The target is a DUF86 domain-containing protein from Pseudomonadota.

Target sequence: MPPKGILRARAYVEHILAAAERIRLYTARLSEDEFRASSMTQDAVIRNLEVIGEACRNILRHHPDFAAAHPDIPWRSPYEMRNALAHAYFAVDLATTWQTIQTDLPAFAALVSALLPEPP

Starting minibinder: DDDDDSSQEALERLKEMFGESLARMSDKRAIRFVAALHREFSKSGFTKNQEKLYEFLLGKLVERLKAKQ

Structure prediction before any mutation:
Amino acid sequence: MPPKGILRARAYVEHILAAAERIRLYTARLSEDEFRASSMTQDAVIRNLEVIGEACRNILRHHPDFAAAHPDIPWRSPYEMRNALAHAYFAVDLATTWQTIQTDLPAFAALVSALLPEPP
Amino acid sequence: DDDDDSSQEALERLKEMFGESLARMSDKRAIRFVAALHREFSKSGFTKNQEKLYEFLLGKLVERLKAKQ
């Protein structure tokens, strides 16, 4: 059985992946223009980006050994992105949000998915 | 157009960031990462920027593996 600290850190990785999947599903059939026209979708996406950023922050703060064991993962990027979105929660940053969820986020999800054991 | 310039800047930043990540991986982890990247981008049908990023990272992986033969 892995140590409790590793199990707790992996739970945050699972939260990251679940939030990234929710964002993908919420936006799967939308153009950027449709995303920009839907405040409900925008709010749902931003909330899940906050979940991802907070999960990365918790790994850095409470599981620094786990984060240090995976130096290939840019743990600060989603946390810094969350902070930027929290300060710019207005329509002006929707283009950045759209670019983030279209490319940055799926690539980050691919990167961290390797940290979980293979499913049976 | 100005949107194209902003999109190209974002793509180059992503290439640099994930390229550095790839360079820090073992061969086994790098292969798993590129496979996972293909899986994630396939869910959306590979947008233009996704395709460009994937081809860049796959190219780096292939070049690295060939250098070891």
């Amino acid at each position: 059985m892995p140590p409790k600290g590793i199990l707790r850190a992996r739970a945050y990785v699972e939260h990251i992946l679940a939030a990234a999947e929710r964002i993908r599903l919420y936006t799967a059939r939308l153009s950027e223009d449709e995303f920009r026209a839907s405040s409900m979708t925008q709010d749902a996406v931003i909330r899940n980006l906050e979940v991802i950023g907070e999960a990365c922050r918790n790994i850095l703060r409470h599981h620094p050994d786990f984060a240090a064991a995976h130096p290939d993962i840019p743990w600060r990027s989603p946390y810094e992105m969350r902070n930027a979105l929290a300060h710019a929660y207005f329509a002006v940053d929707l283009a950045t949000t759209w670019q983030t969820i279209q490319t940055d986020l799926p690539a980050f999800a691919a990167l961290v998915s390797a940290l979980l054991p293979e499913p049976p | 157009d100005d949107d194209d310039d902003s999109s190209q800047e974002a793509l180059e930043r992503l290439k640099e960031m994930f390229g550095e990540s790839l360079a820090r991986m073992s061969d086994k982890r790098a292969i798993r990462f590129v496979a996972a990247l293909h899986r994630e981008f396939s869910k959306s049908g590979f947008t233009k920027n996704q395709e460009k990023l994937y081809e860049f990272l796959l190219g780096k992986l292939v070049e690295r593996l060939k250098a070891k033969q």

Every structure and binding outcome described here is a computed prediction, not a measurement.

## Candidate 1: M25L

Under M25L, the interface is predicted to become much weaker. In a binder loop, Leu25 keeps methionine's contact with target Asp72 and adds target Leu115. However, binder Arg29 loses its salt bridge to Asp72, and binder Glu40 and Phe41 come away from target Pro106 and Ala107, respectively. These losses may outweigh the new packing. The starting design remains the parent sequence.

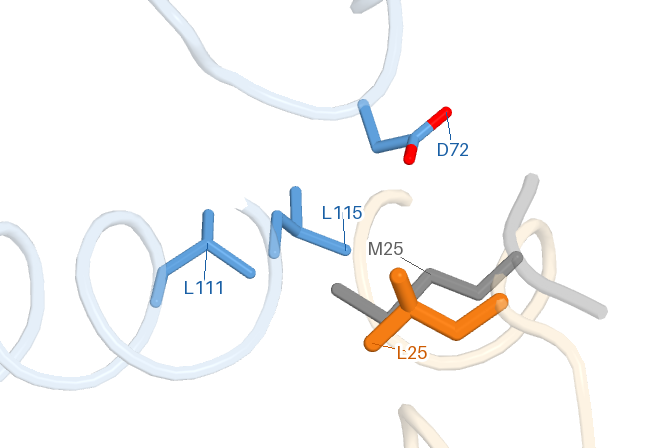
M25L beside target Asp72, Leu111 and Leu115, with the old side chain gray, the new one orange and target residues blue. Here and below, any dashes link polar atoms that lie close in one sampled model; only those that persist from model to model count as bonds in the text.

## Candidate 2: F18E

For the F18E variant, predicted affinity declines sharply. Phe18, on binder helix 1, lies against target Ala107, Phe108 and Leu111. With glutamate, no reliable bound arrangement emerges, probably because burying a charge against this nonpolar patch is costly.

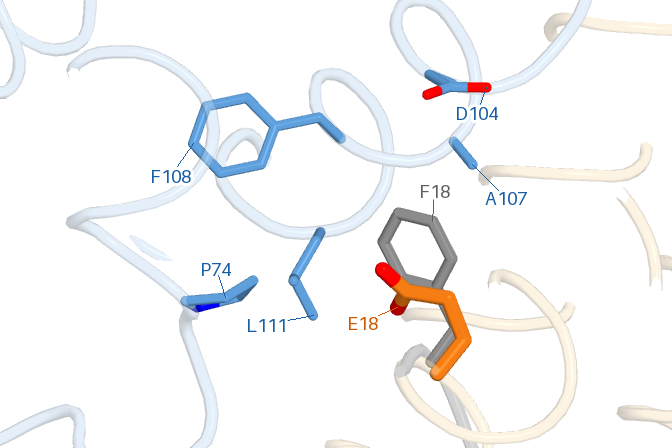
F18E overlaid on the earlier pose, near target Ala107, Phe108 and Leu111.

## Candidate 3: L37S

My read on L37S: probably a large loss in predicted affinity. Leu37, on binder helix 2, covers target Ala107 and Ala110, and the serine variant cannot be placed with confidence. A short, polar side chain likely leaves these alanines poorly covered.

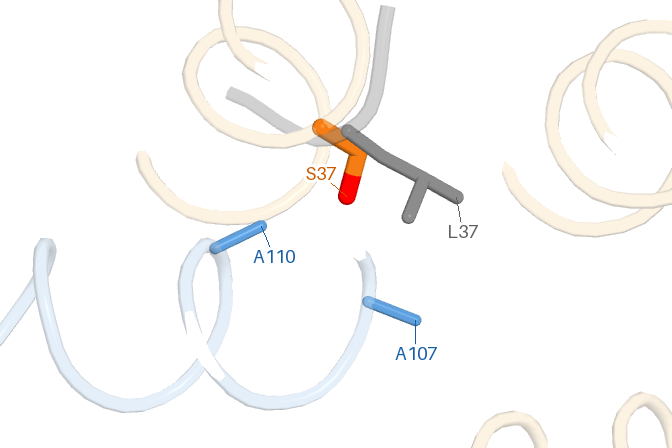
L37S next to target Ala107 and Ala110.

## Candidate 4: S7L

Modelled binding after S7L is weaker. Ser7, on binder helix 1, only grazes target Gln99, whereas leucine rests against it. The added contact does not explain the decline, and Ser7 stays.

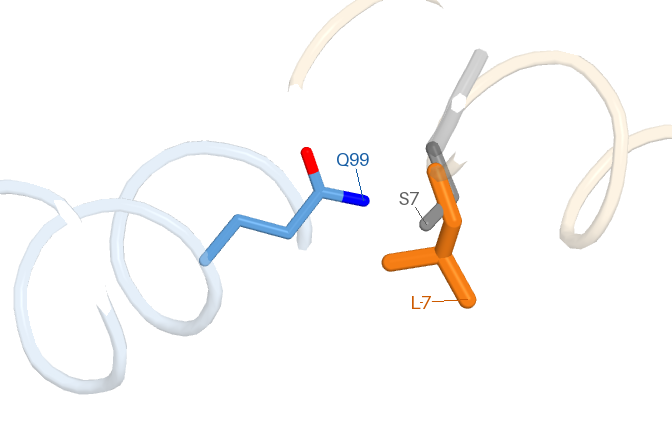
S7L beside target Gln99.

## Candidate 5: L14E and E40D

L14E with E40D yields a binder expected to grip far less firmly than the parent sequence. Binder Leu14 (helix 1) originally meets target Thr103 and Asp104, while binder Glu40 (helix 2) meets target Pro106 and Ala110. The variant has no dependable pose. Repulsion between Glu14 and Asp104 is plausible, but neither swap is tested alone.

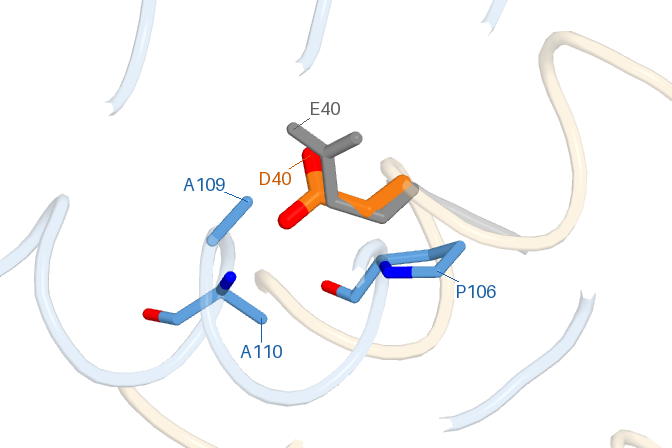
E40D overlaid on the earlier pose, near target Pro106, Ala109 and Ala110.

## Candidate 6: R13T

Under R13T, the computed interface weakens. Arg13, on binder helix 1, brushes target Asp104, while threonine makes no lasting contact. Losing a positive charge near that acid may matter, though so faint a contact is thin evidence.

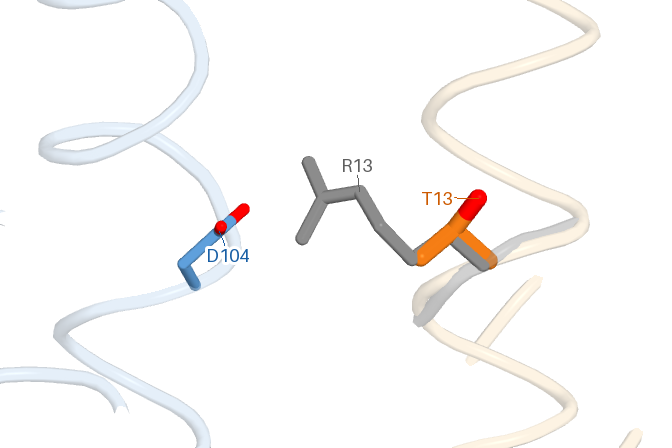
R13T near target Asp104.

## Candidate 7: R29T and F33L

With R29T and F33L together, predicted affinity falls steeply. In the parent sequence's helix 2, Arg29 forms a salt bridge with target Asp72, and Phe33 covers target Ala110 and Leu111. The variant finds no convincing placement. The lost charge, the lost ring or both could be responsible.

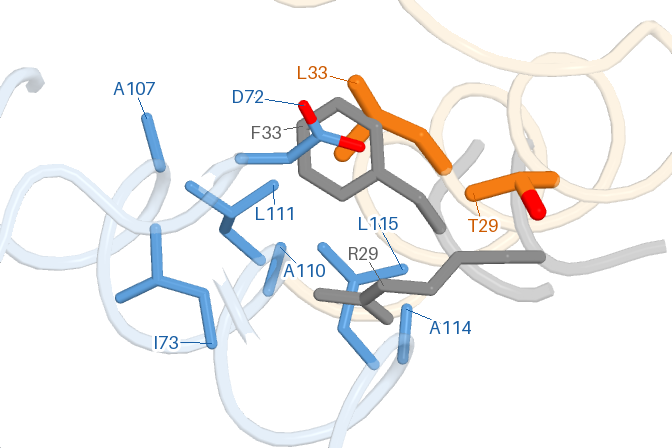
R29T and F33L among target Asp72, Ala110, Leu111 and Ala114.

## Candidate 8: R13K and E40F

My read on R13K plus E40F: probably no real difference in modelled binding. Binder Lys13 loses arginine's faint touch on target Asp104. Binder Phe40 keeps target Ala110 and trades Pro106 for Ala109 and Ser113, while binder Ser21 leaves target Leu111. Gains and losses may cancel, and neither swap is kept.

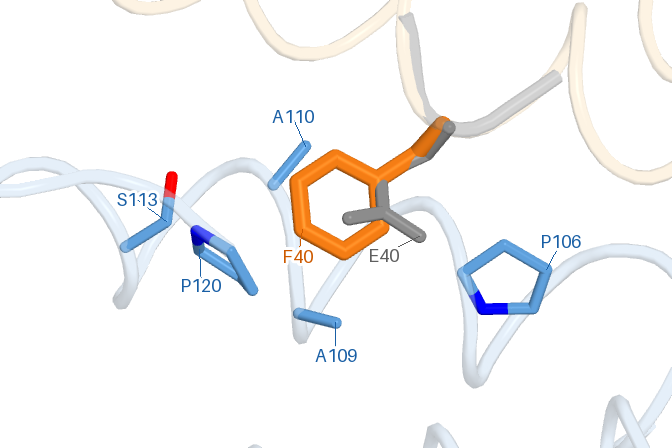
E40F with target Pro106, Ala109, Ala110 and Ser113.

## Candidate 9: R24K and T47K

Binding after R24K and T47K is predicted to be stronger. On binder helix 1, Lys24 lies against target Asp72 just as arginine does. In a binder loop, Lys47 turns threonine's glancing contact with target Gln102 into a hydrogen bond, and binder Gln50 gains contact with target Thr103. The longer reach of Lys47 is a plausible cause, but the swaps are not separated. Both enter the parent sequence.

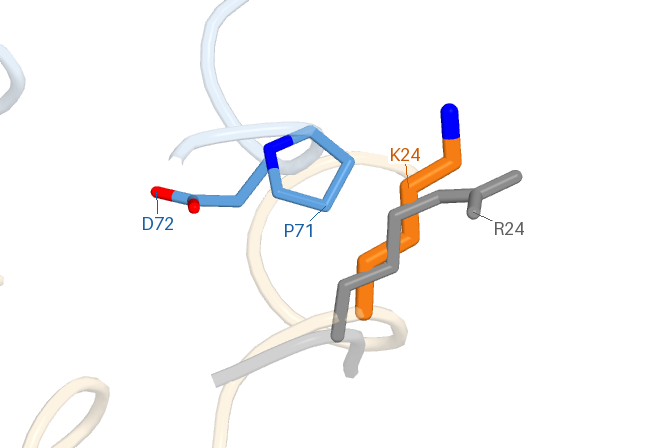
R24K beside target Pro71 and Asp72.

## Candidate 10: A36F

A36F yields a binder predicted to hold the target much less firmly. Ala36, on binder helix 2, sits against target Ala110, and phenylalanine extends that contact to Ser113 and Ala114. The extra contacts do not account for the loss, although the ring may be too bulky where the helices approach closely. Ala36 stays.

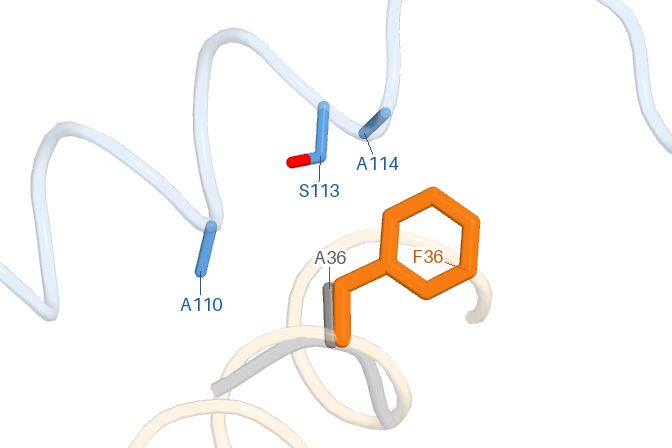
A36F facing target Ala110, Ser113 and Ala114.

## Candidate 11: L14S

Under L14S, the interface is expected to strengthen. Binder Ser14 replaces leucine's packing against target Thr103 and Asp104 with a hydrogen bond to Asp104. Binder Phe18 now reaches Asp104 too, although binder Phe41 and Gln50 lose target Ala107 and Thr103, respectively. A small hydroxyl donor likely suits the carboxylate better than a hydrocarbon or another acid. L14S joins the parent sequence.

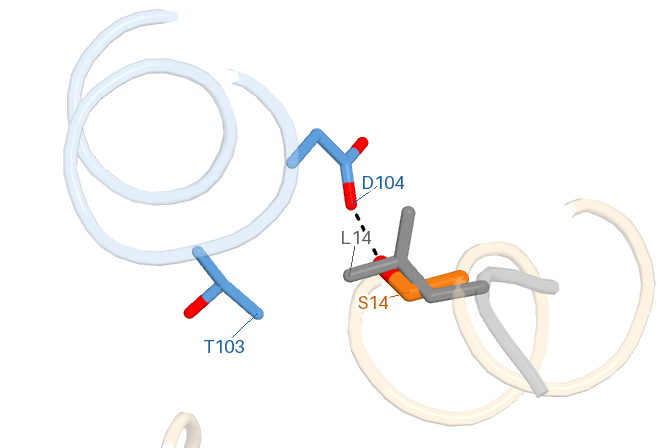
L14S beside target Thr103 and Asp104.

## Candidate 12: S7K

For the S7K variant, computed affinity holds steady. Where binder Ser7 skims target Gln99, lysine forms a salt bridge with target Glu32 and touches Ala95. Binder Asp3 also pairs with target Arg36. These ion pairs may only repay the cost of shedding water, and the swap is not kept.

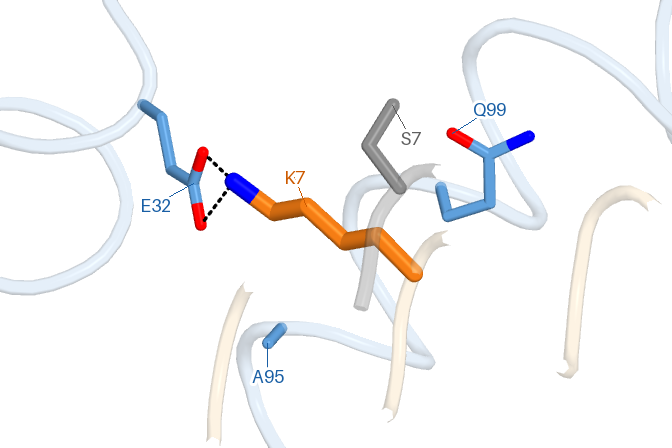
S7K with target Glu32, Ala95 and Gln99.

## Candidate 13: D1S

My read on D1S: probably no real change in predicted affinity. Neither residue at the binder's N-terminus makes a lasting target contact, which fits the result. The parent sequence is unchanged.

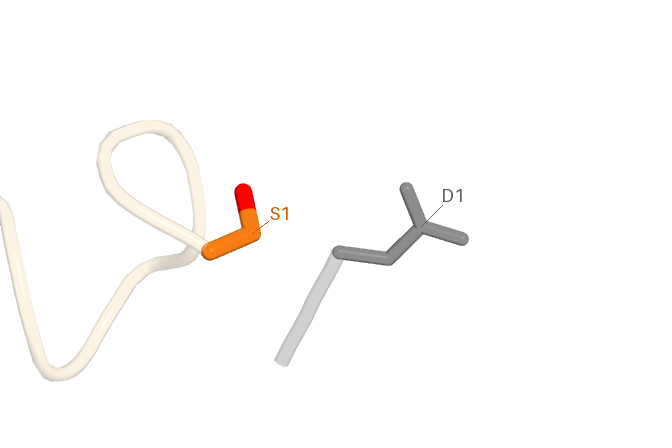
D1S with the old binder overlaid on the new pose and no target residue near enough to draw.

## Candidate 14: S44D and E63K

Modelled binding after S44D and E63K is about the same. On binder helix 2, Asp44 gains a salt bridge to target Arg24, where serine has no stable contact. Binder position 63, on helix 3, stays off the target with either residue. Neither swap is carried forward.

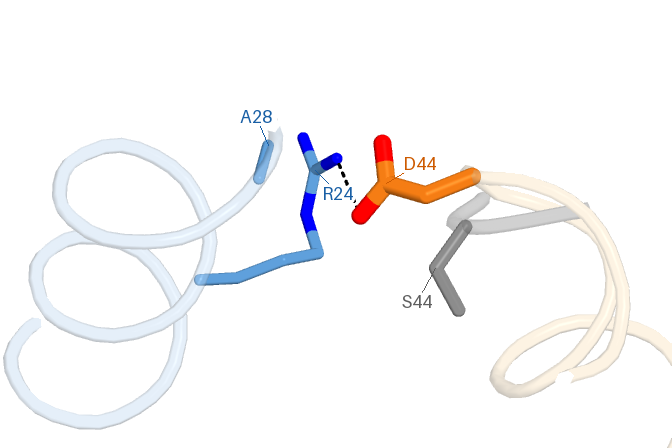
S44D near target Arg24 and Ala28.

## Candidate 15: F18T

F18T yields a binder with a far looser predicted grip. Binder Phe18 spans target Asp104, Ala107, Phe108 and Leu111, but threonine scarcely reaches Ala107. Together with F18E, this suggests that the patch needs a large hydrophobic side chain, since even an uncharged polar replacement fares badly.

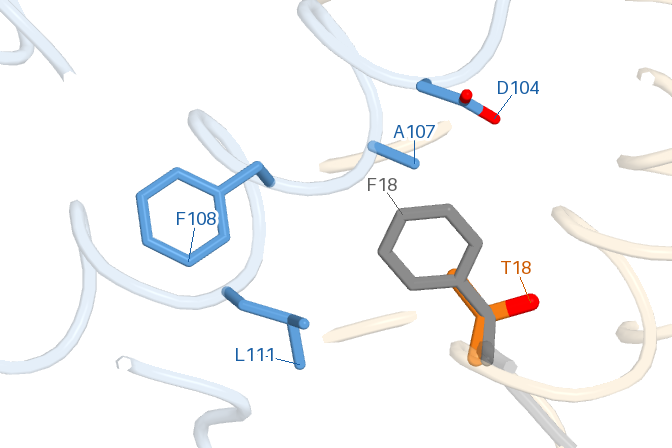
F18T facing target Asp104, Ala107, Phe108 and Leu111.

## Candidate 16: S44D

Under S44D alone, the predicted interface becomes neither noticeably stronger nor weaker. Binder Asp44 again forms the salt bridge to target Arg24 that serine lacks. Its apparent lack of benefit therefore does not depend on E63K, and Ser44 stays.

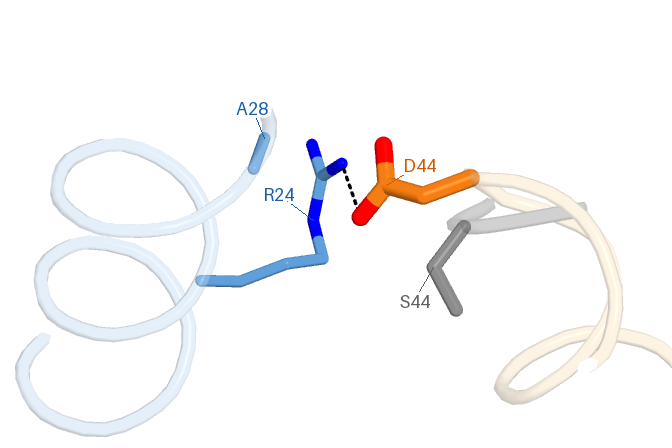
S44D beside target Arg24 and Ala28.

## Candidate 17: A10L and K43Q

With A10L and K43Q, expected affinity stays roughly level. On binder helix 1, Leu10 keeps alanine's contact with target Gln99 and adds Thr96. On helix 2, binder Gln43 still touches target Arg24 but lacks lysine's salt bridge to target Glu21. Binder Leu37 and Glu40 also leave target Ala110. These effects may offset each other, and neither swap is kept.

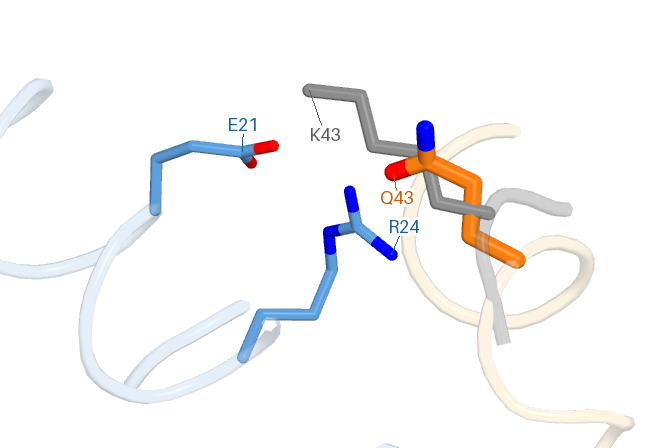
K43Q with target Glu21 and Arg24.

## The resulting design

The best design is candidate 11, which carries L14S, R24K and T47K. It is predicted to bind far better than the start, with a confidently modelled interface. The hydrogen bond from binder Lys47 to target Gln102 is not among its final contacts, so that explanation for candidate 9 remains tentative.

Final sequence: DDDDDSSQEALERSKEMFGESLAKMSDKRAIRFVAALHREFSKSGFKKNQEKLYEFLLGKLVERLKAKQ

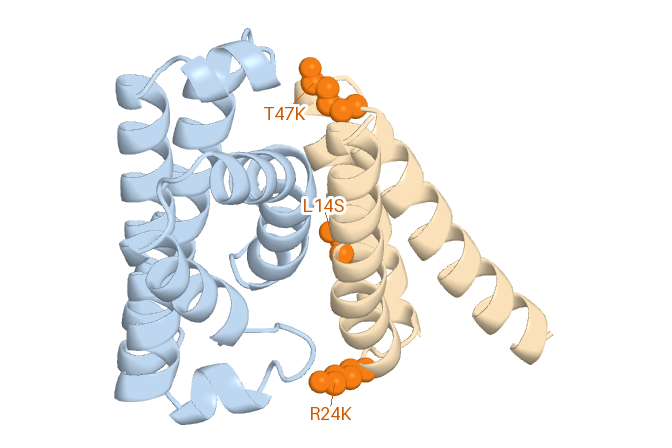
The whole final complex, with the target pale blue, the binder pale orange and the L14S, R24K and T47K side chains as orange spheres.

## What this target wants

The predictions favor a hydrophobic core over target Ala107, Phe108, Ala110 and Leu111. Binder position 18 needs a large nonpolar side chain such as phenylalanine, position 37 suits leucine, and position 36 does better with alanine than with a ring. Binder Phe33 belongs to this core too, though it is never changed alone.

Around the core, the predictions favor polar partners for the target's acids: a small hydrogen-bond donor at binder position 14 for Asp104, and probably a positive charge at position 29 for Asp72. Lysines at binder positions 24 and 47 are favored as a pair, and binder Met25 and Arg13 are worth retaining.

The changes to avoid are charged or small polar residues in place of the core's large side chains, bulk at binder position 36, and leucine at positions 7 and 25. Extra peripheral salt bridges, to target Arg24 or Glu32, bring no clear gain in predicted affinity.